User: The target is a ProQ/FINO family protein from Serratia ficaria: MPENLSSADVVVATPDTAKPARNKKQRRTARSWANVDKVATVFPLLWPDADARQFRPVKNGIHADVSAWIAANPQAGLSEEEWKQSVRFLVSRLEYLRTVTAGTPRVDLSGEPAGTVTASEENHARRNIAAIRARFVKKPRSPEKDPSRRDTD

The starting design is a 90-residue minibinder: DFYYLRRYLNRSVLRRLFTFFYYLFVMPGGRSMSSYDRRAFYALRTAYRSGDPEAFVNTMRDFFNYSDSQILKLIKNVDDNGDFDDFDLD

In silico complex, binder last:
Amino acid sequence: MPENLSSADVVVATPDTAKPARNKKQRRTARSWANVDKVATVFPLLWPDADARQFRPVKNGIHADVSAWIAANPQAGLSEEEWKQSVRFLVSRLEYLRTVTAGTPRVDLSGEPAGTVTASEENHARRNIAAIRARFVKKPRSPEKDPSRRDTD
Amino acid sequence: DFYYLRRYLNRSVLRRLFTFFYYLFVMPGGRSMSSYDRRAFYALRTAYRSGDPEAFVNTMRDFFNYSDSQILKLIKNVDDNGDFDDFDLD
Repeated sequence: MPENLSSADVVVATPDTAKPARNKKQRRTARSWANVDKVATVFPLLWPDADARQFRPVKNGIHADVSAWIAANPQAGLSEEEWKQSVRFLVSRLEYLRTVTAGTPRVDLSGEPAGTVTASEENHARRNIAAIRARFVKKPRSPEKDPSRRDTD
Repeated sequence: DFYYLRRYLNRSVLRRLFTFFYYLFVMPGGRSMSSYDRRAFYALRTAYRSGDPEAFVNTMRDFFNYSDSQILKLIKNVDDNGDFDDFDLD
């Protein structure tokens, strides 16, 4: 089954670069992506492909590393709030959740391996993805309305 | 009929829609799909690979139980900036 789902069937997501945000929700999302892009600029080895919306799961405990870095680099222009918003936003997104698979190396601010995703963490990410899926795939209320189920014999 | 939808259903819109559903269904490992979800995704993939926008829309109606207004709302969200996470289909 995975071999039938090549990368040629999908595209890299390109958020908000072509069109201005049109409503309050879209402006908030655009600002959140701008903060993620800022983080990727400040730490260029963390998410080197953030412009293509390809991410890697981060080190457990990375927040302490970022807090220490910000304290040591007060003139760099990255705030704790920008970092926290970026992470809260990104970890709930499909672009990130899909990377959270057991055995995948986590990365630190230098892009170096710093632990691995556990099976428990993968299961949590799968549940989050399933909750998103449930918002977008609505099963018929009755089996007779399900076109895929009429030929069960 | 679907003339409003056809106006927005270019190749880029369809690819972005399919990419979104691909990530929803095709987790690394592939173990979380229910039988219904598998059938819905494979129907959508078949319609996408056909290159026929109406087949794609029909699959969304038939397997995802979308109304035409929901399909239009989804397409317009893609045309705006492609953010699905906070998007309310209903």

How does it sit on the target?

Advisor: The binder's first helix sets F20, Y23, L24 and F25 against a patch formed by target L94, R98, I132, R133, F136 and V137. Binder F64 pairs its backbone with target K138, the acidic tail meets target R22, K25 and R93, and the first two helices also touch the target's N-terminal stretch. All structures and binding effects here are computed predictions, not experimental measurements. Each trial is compared with the reference, the best design so far.

User: Trial 1 is Y22->I. In the first helix, Y22 rests against target L5 and V10. What happens?

Advisor: The edit is predicted to weaken binding and is dropped. No reliable pose emerges, so it is only a guess that the shorter, branched isoleucine cannot replace the ring's packing.

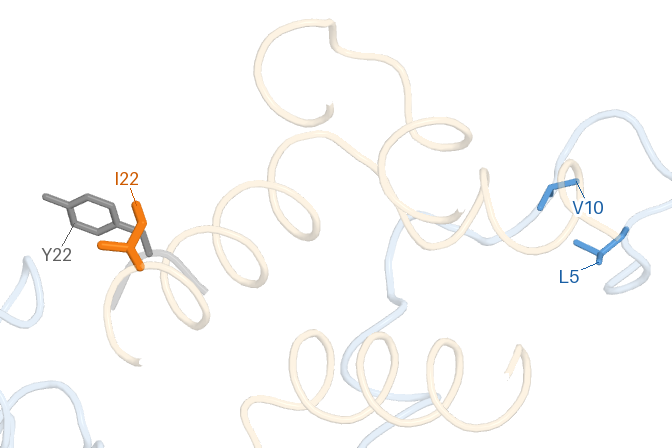
Y22->I beside target L5 and V10, with the old side chain gray, the new one orange and target residues blue. Only one of the repeated predictions is pictured each time, with dashes for its possible hydrogen bonds; the discussion ignores those that don't recur across predictions.

User: Trial 2 makes N10->S, at a loop position with no lasting target contact. Does it matter?

Advisor: It ranks about the same, so the reference stays. Serine finds no steady partner either, although binder R31 now touches target R126.

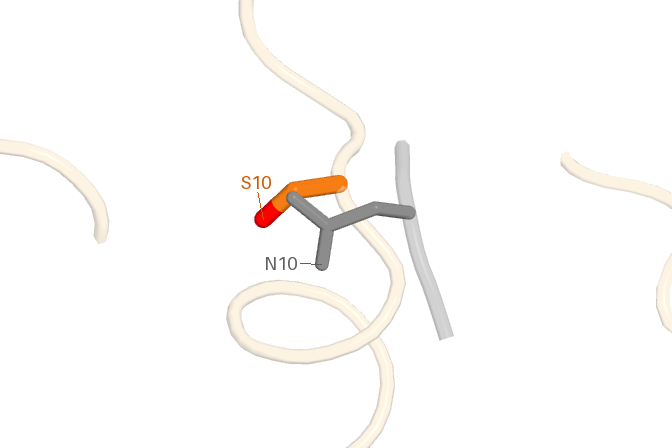
N10->S, with no target residue near enough to draw.

User: What about trial 3, M27->L? This loop methionine lies against target R126 and I129.

Advisor: Predicted binding is essentially unchanged, and M27 stays. Leucine touches the same residues, suggesting that either hydrophobic side chain serves in this pose.

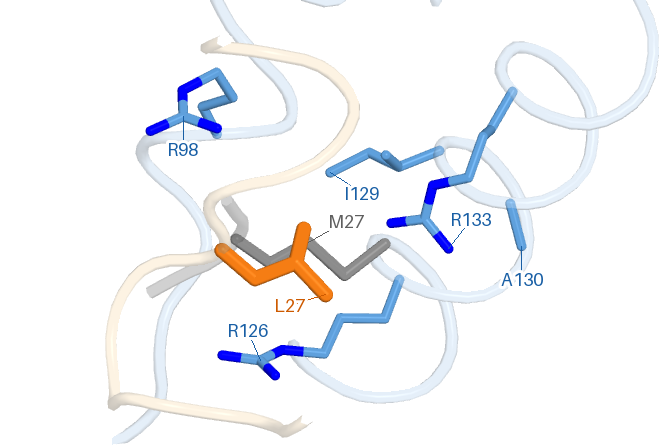
M27->L among target R98, R126, I129, A130 and R133.

User: Trial 4 combines R39->L and R45->Q in the second helix. R39 touches target S148, while R45 touches target L5 and hydrogen-bonds to the N4 backbone.

Advisor: The pair underperforms in silico. L39 has no steady partner, Q45 only grazes target N4 and L5, and binder F18 and V26 lose contacts nearby. A looser hold on the target's N-terminus may be responsible, but neither edit is isolated.

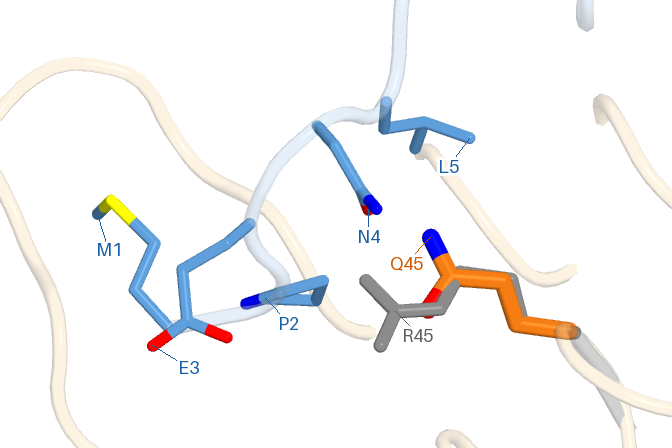
R45->Q beside target residues M1 through L5.

User: Trial 5 pairs R16->M with D80->K. R16 grazes target V11 and T14, and D80, in the tail, forms a salt bridge with target R22.

Advisor: This variant is predicted to bind more weakly. Its pose is too uncertain to read contacts from. Lysine could be repelled by target R22, though R16->M may also contribute.

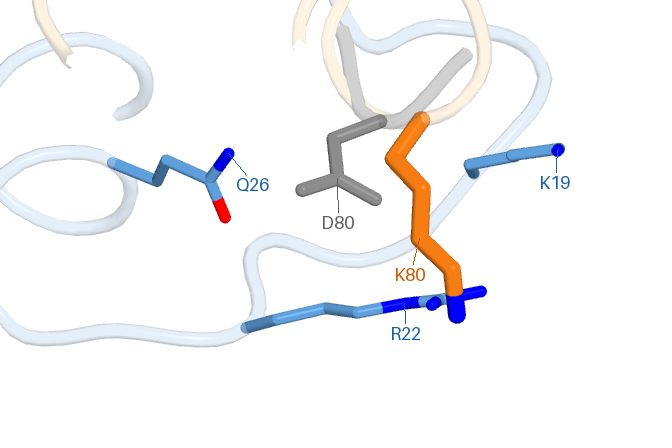
D80->K laid onto the earlier design's pose, near target K19, R22 and Q26.

User: In trial 6, Y23->E replaces a first-helix ring that leans on target L94 and R98. How does it fare?

Advisor: It ranks about level with the reference and is not kept. E23 only brushes target A13 and L94, and binder D37 loses its salt bridge to target R133. New contacts, including binder P28 against target L94, may compensate.

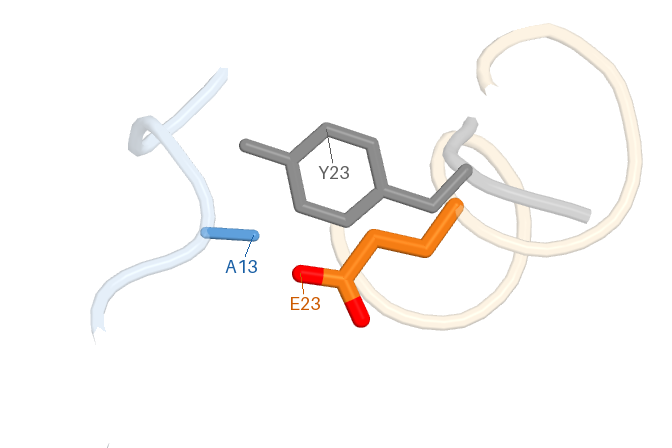
Y23->E near target A13, with the old binder laid onto the new pose.

User: Trial 7 is I71->M, in the fourth helix, where I71 has no stable target contact.

Advisor: The ranking hardly moves, so I71 stays. Methionine also remains off the interface. Elsewhere, gains and losses appear to cancel, as binder F21 picks up target F136 while binder L24 lets it go.

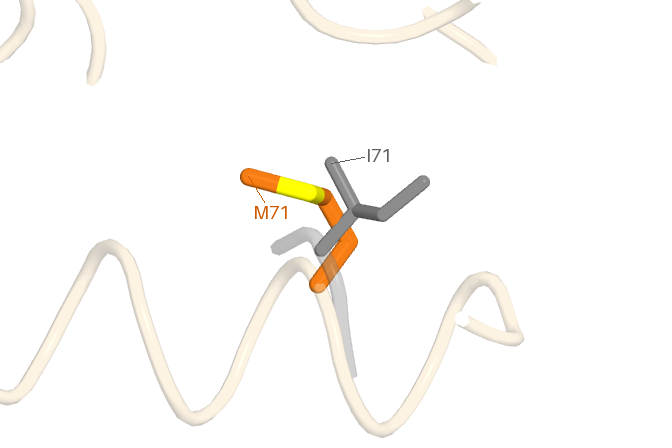
I71->M, with no target residue close enough to show.

User: And trial 8, F20->L? F20 sits in the first helix against target L94 and F136.

Advisor: It ranks far worse, and the binder can no longer be placed with confidence. Leucine is still hydrophobic, so this patch probably needs the size and flat shape of the aromatic ring.

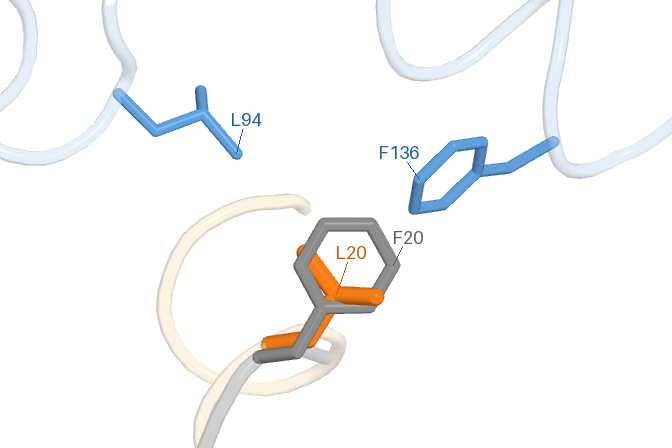
F20->L beside target L94 and F136.

User: Trial 9 makes the loop edits Y66->W and D85->Q. Y66 touches target F136 and hydrogen-bonds to its backbone. D85 touches target R93, and its backbone bonds to target R135.

Advisor: Together they are predicted to strengthen binding, and both enter the reference. The old contacts at both positions persist. Q85 adds hydrogen bonds to the backbone of target S92 and L94 and reaches I132, while binder D86 gains a salt bridge with target R93. Glutamine is longer than aspartate and can donate hydrogen bonds, a plausible advantage, but the credit belongs to the pair.

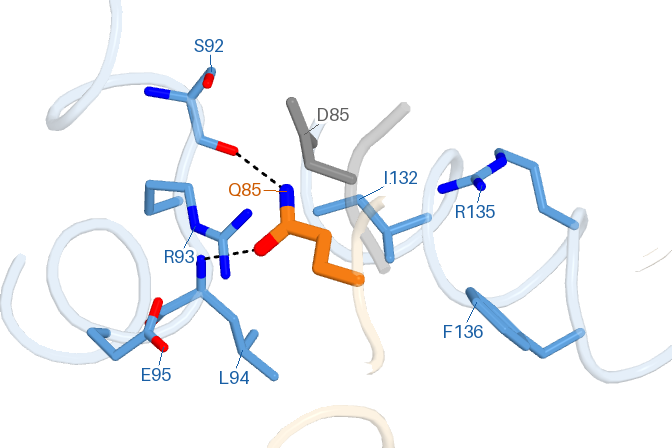
D85->Q among target S92, R93, L94, I132 and R135.

User: Trial 10 combines P28->L and N65->G, both in loops. P28 touches target T101. N65 touches target K138 and P140 and bonds to the K138 backbone.

Advisor: The combination underperforms by a wide margin in silico. L28 lies against target L94, R98 and I129, and G65 scarcely reaches target K138. Binder F20, L24 and M27 lose target L94, I132 and R126 respectively. Leucine may be displacing the first helix, though this trial cannot separate the edits.

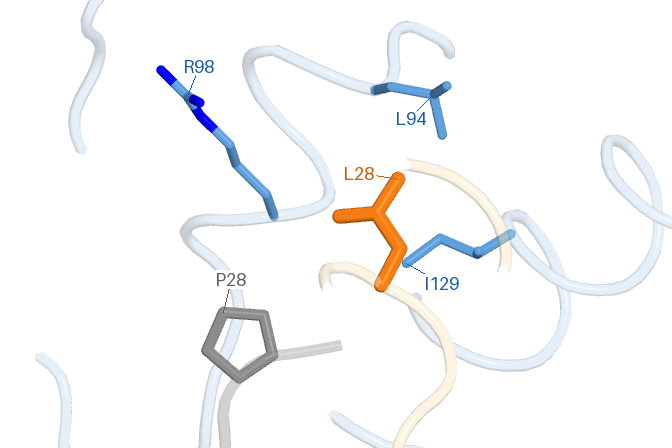
P28->L near target L94, R98 and I129, with the old binder laid onto the new pose.

User: Trial 11 is T19->R. In the current reference, this first-helix threonine only grazes target V11.

Advisor: Weaker binding is predicted, so T19 stays. Arginine rests on target V10 and hydrogen-bonds to the V11 backbone, added contacts that do not explain the loss.

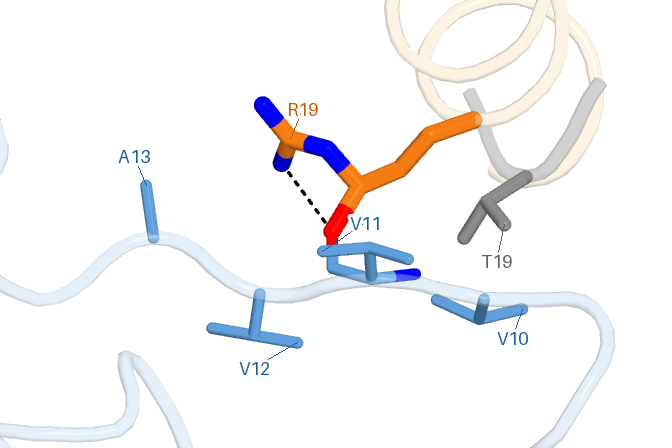
T19->R alongside target V10, V11, V12 and A13.

User: Trial 12 makes F64->L in the third helix. F64 touches target V137 and pairs backbones with target K138.

Advisor: This one outperforms the reference in silico and replaces it. Leucine preserves both interactions, so the ring seems dispensable. Binder V26 and P28 gain contacts with target R98, and binder D37 forms a salt bridge with target K139. The smaller side chain may let the binder settle differently.

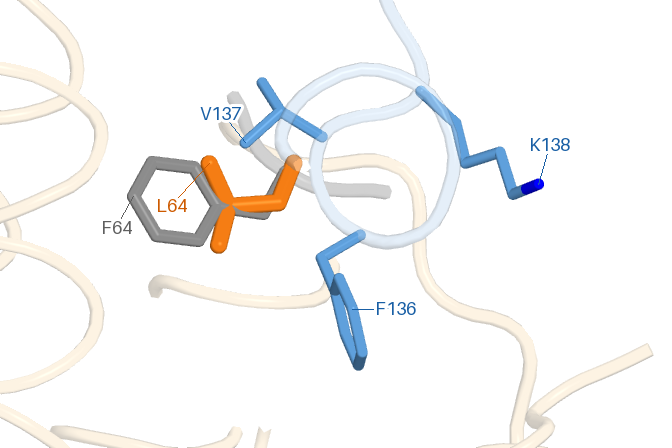
F64->L next to target F136, V137 and K138.

User: Trial 13 takes N65->G alone. At this point N65 simply leans on target K138.

Advisor: The variant is predicted to bind more tightly, so G65 joins L64, W66 and Q85 in the reference. Glycine makes little contact with target K138, the pose shifts, and salt bridges to target E122 and K139 disappear. The contacts do not explain the gain, though glycine's backbone freedom may ease the loop. Suspicion for trial 10 now falls on P28->L.

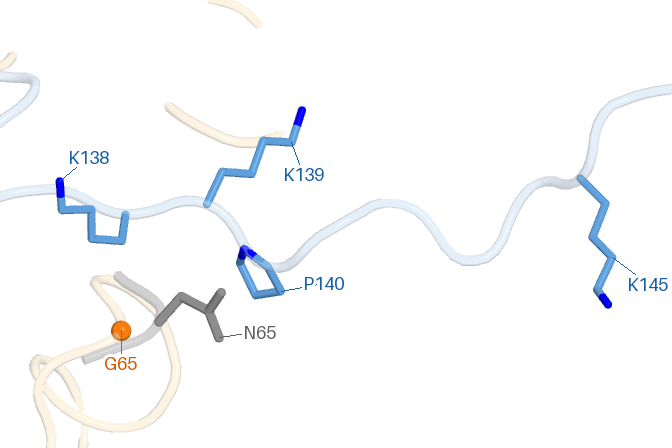
N65->G near target K138, K139, P140 and K145.

User: Trial 14 is Y23->D. Y23 now lies against target L94 and R98, with a backbone hydrogen bond to the latter.

Advisor: It ranks worse. Aspartate touches target L94 and forms a salt bridge with R98, but the pose moves and binder V26 loses its backbone bond to that arginine. Since glutamate was tolerated in the starting design, the cost may reflect aspartate's shorter reach, its poor fit in helices or the changed reference, more than charge itself.

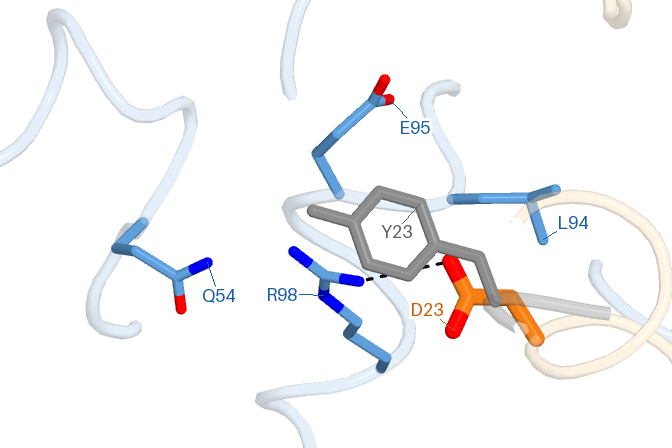
Y23->D among target Q54, L94, E95 and R98.

User: Trial 15 returns to M27->L. The methionine's only partner is now target I129.

Advisor: Here the edit is predicted to weaken binding. Leucine moves to target R98, which loses its bond to the binder's V26 backbone, and contacts with target Q26 and T29 also go. The same edit was neutral in trial 3, so its effect seems to depend on how the surrounding design sits.

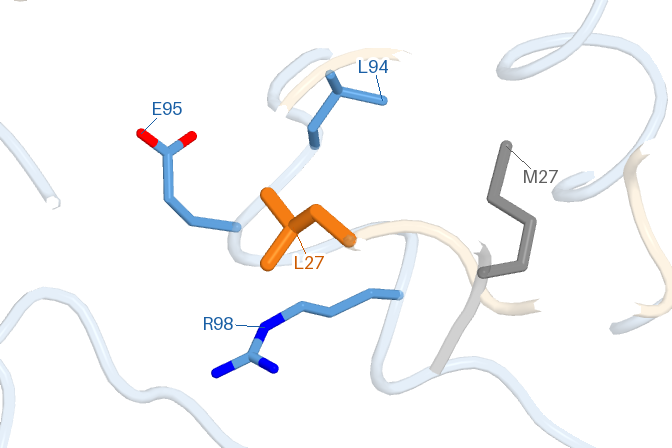
M27->L near target L94, E95 and R98, with the old binder laid onto the new pose.

User: Trial 16 joins T19->R and Y23->D. T19 now has no steady partner, while Y23 still meets target L94 and R98.

Advisor: The pair underperforms in silico, as each edit did separately. R19 finds no lasting contact. D23 touches both target residues and forms a salt bridge with R98, but again the pose shifts and binder V26 loses its bond. The charge pairing apparently cannot make up for the other changes.

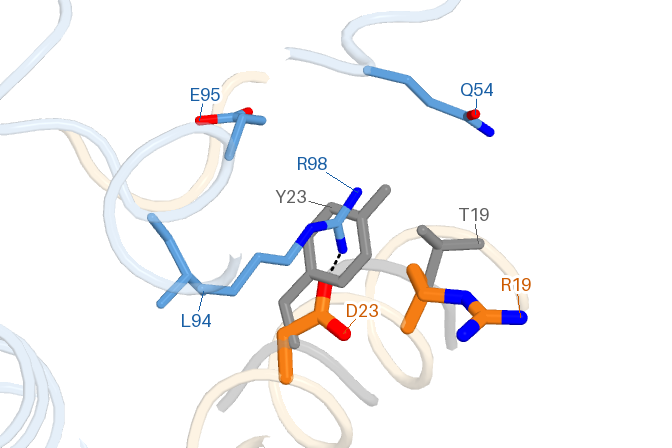
Y23->D and T19->R, with target Q54, L94, E95 and R98.

User: Trial 17 combines P28->L and F87->V. P28 now touches target R98 and T101, with a backbone bond to target R126. In the tail, F87 rests on target F136.

Advisor: Much weaker binding is predicted. In a shifted pose, L28 takes up target L94 and I129, while binder F20 and L24 both lose L94. V87 makes a backbone bond to target R135 but lacks the F136 contact. Either edit could contribute, although the disturbed first helix echoes trial 10.

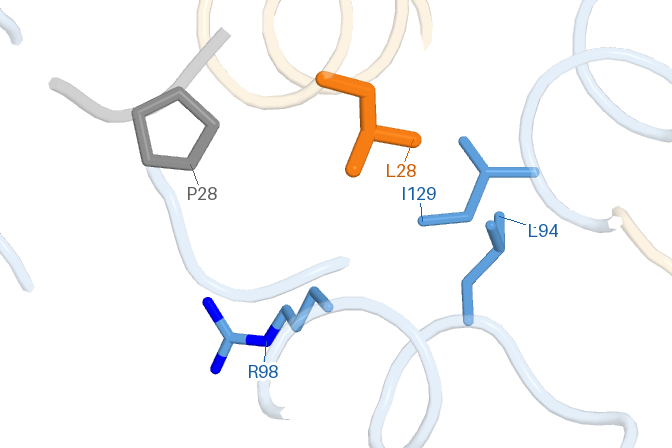
P28->L beside target L94, R98 and I129, with the old binder laid onto the new pose.

User: Trial 18 pairs T19->R with P28->L. T19 has no stable contact, and P28 meets target R98, T101 and R126.

Advisor: This design ranks far worse. R19 has no steady partner, the pose shifts, and L28 again occupies target L94 and I129, while binder F20, Y23 and L24 all lose L94. Leucine probably competes with the binder's own helix for that patch, though P28->L is never tested alone.

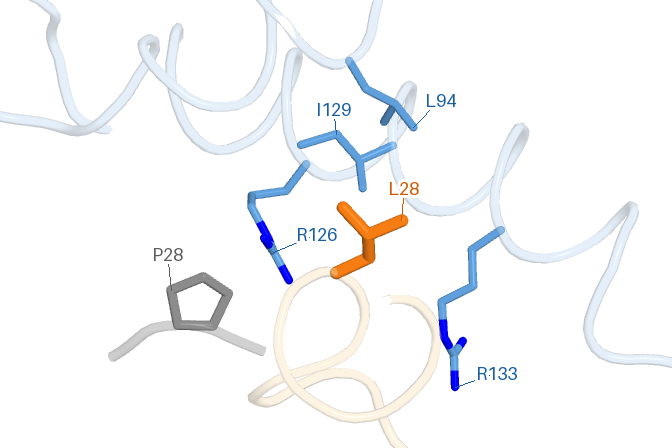
P28->L near target L94, R126, I129 and R133, with the old binder laid onto the new pose.

User: Which design comes out best overall?

Advisor: The reference from trial 13, carrying F64->L, N65->G, Y66->W and D85->Q. It ranks far better than the start, and its interface is predicted with confidence.

Its sequence is: DFYYLRRYLNRSVLRRLFTFFYYLFVMPGGRSMSSYDRRAFYALRTAYRSGDPEAFVNTMRDFLGWSDSQILKLIKNVDDNGDFQDFDLD

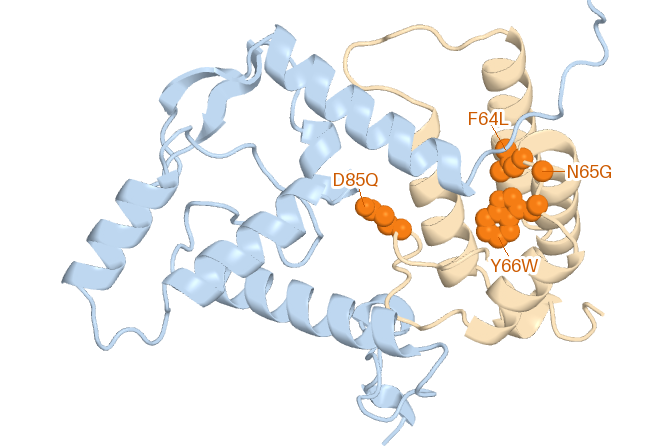
The final complex, with the target pale blue, the binder pale orange and side chains that differ from the start as orange spheres.

User: What does this target want from a binder?

Advisor: The predictions favor a hydrophobic helix face over target L94, I132, F136 and V137, with aromatic F20 supported by F21, Y23, L24 and F25. In the following binder loop, they favor keeping M27 on target I129 and compact P28 on target R98 and T101.

Along target F136 to K138, they favor leucine at binder position 64, with its backbone pairing intact, followed by flexible glycine. Aromatic W66 and the amide of Q85 are favored as a pair, both hydrogen-bonding to target backbone. Acidic binder D37, D83 and D86 complement target R133 and R93, though no trial edits them.

The predictions argue against trading the ring at binder position 20 for leucine, and against leucine at 28, arginine at 19 and, in the final pose, aspartate at 23 or leucine at 27. A new salt bridge or hydrophobic contact seems a poor bargain when it unseats the first helix or the loop that follows.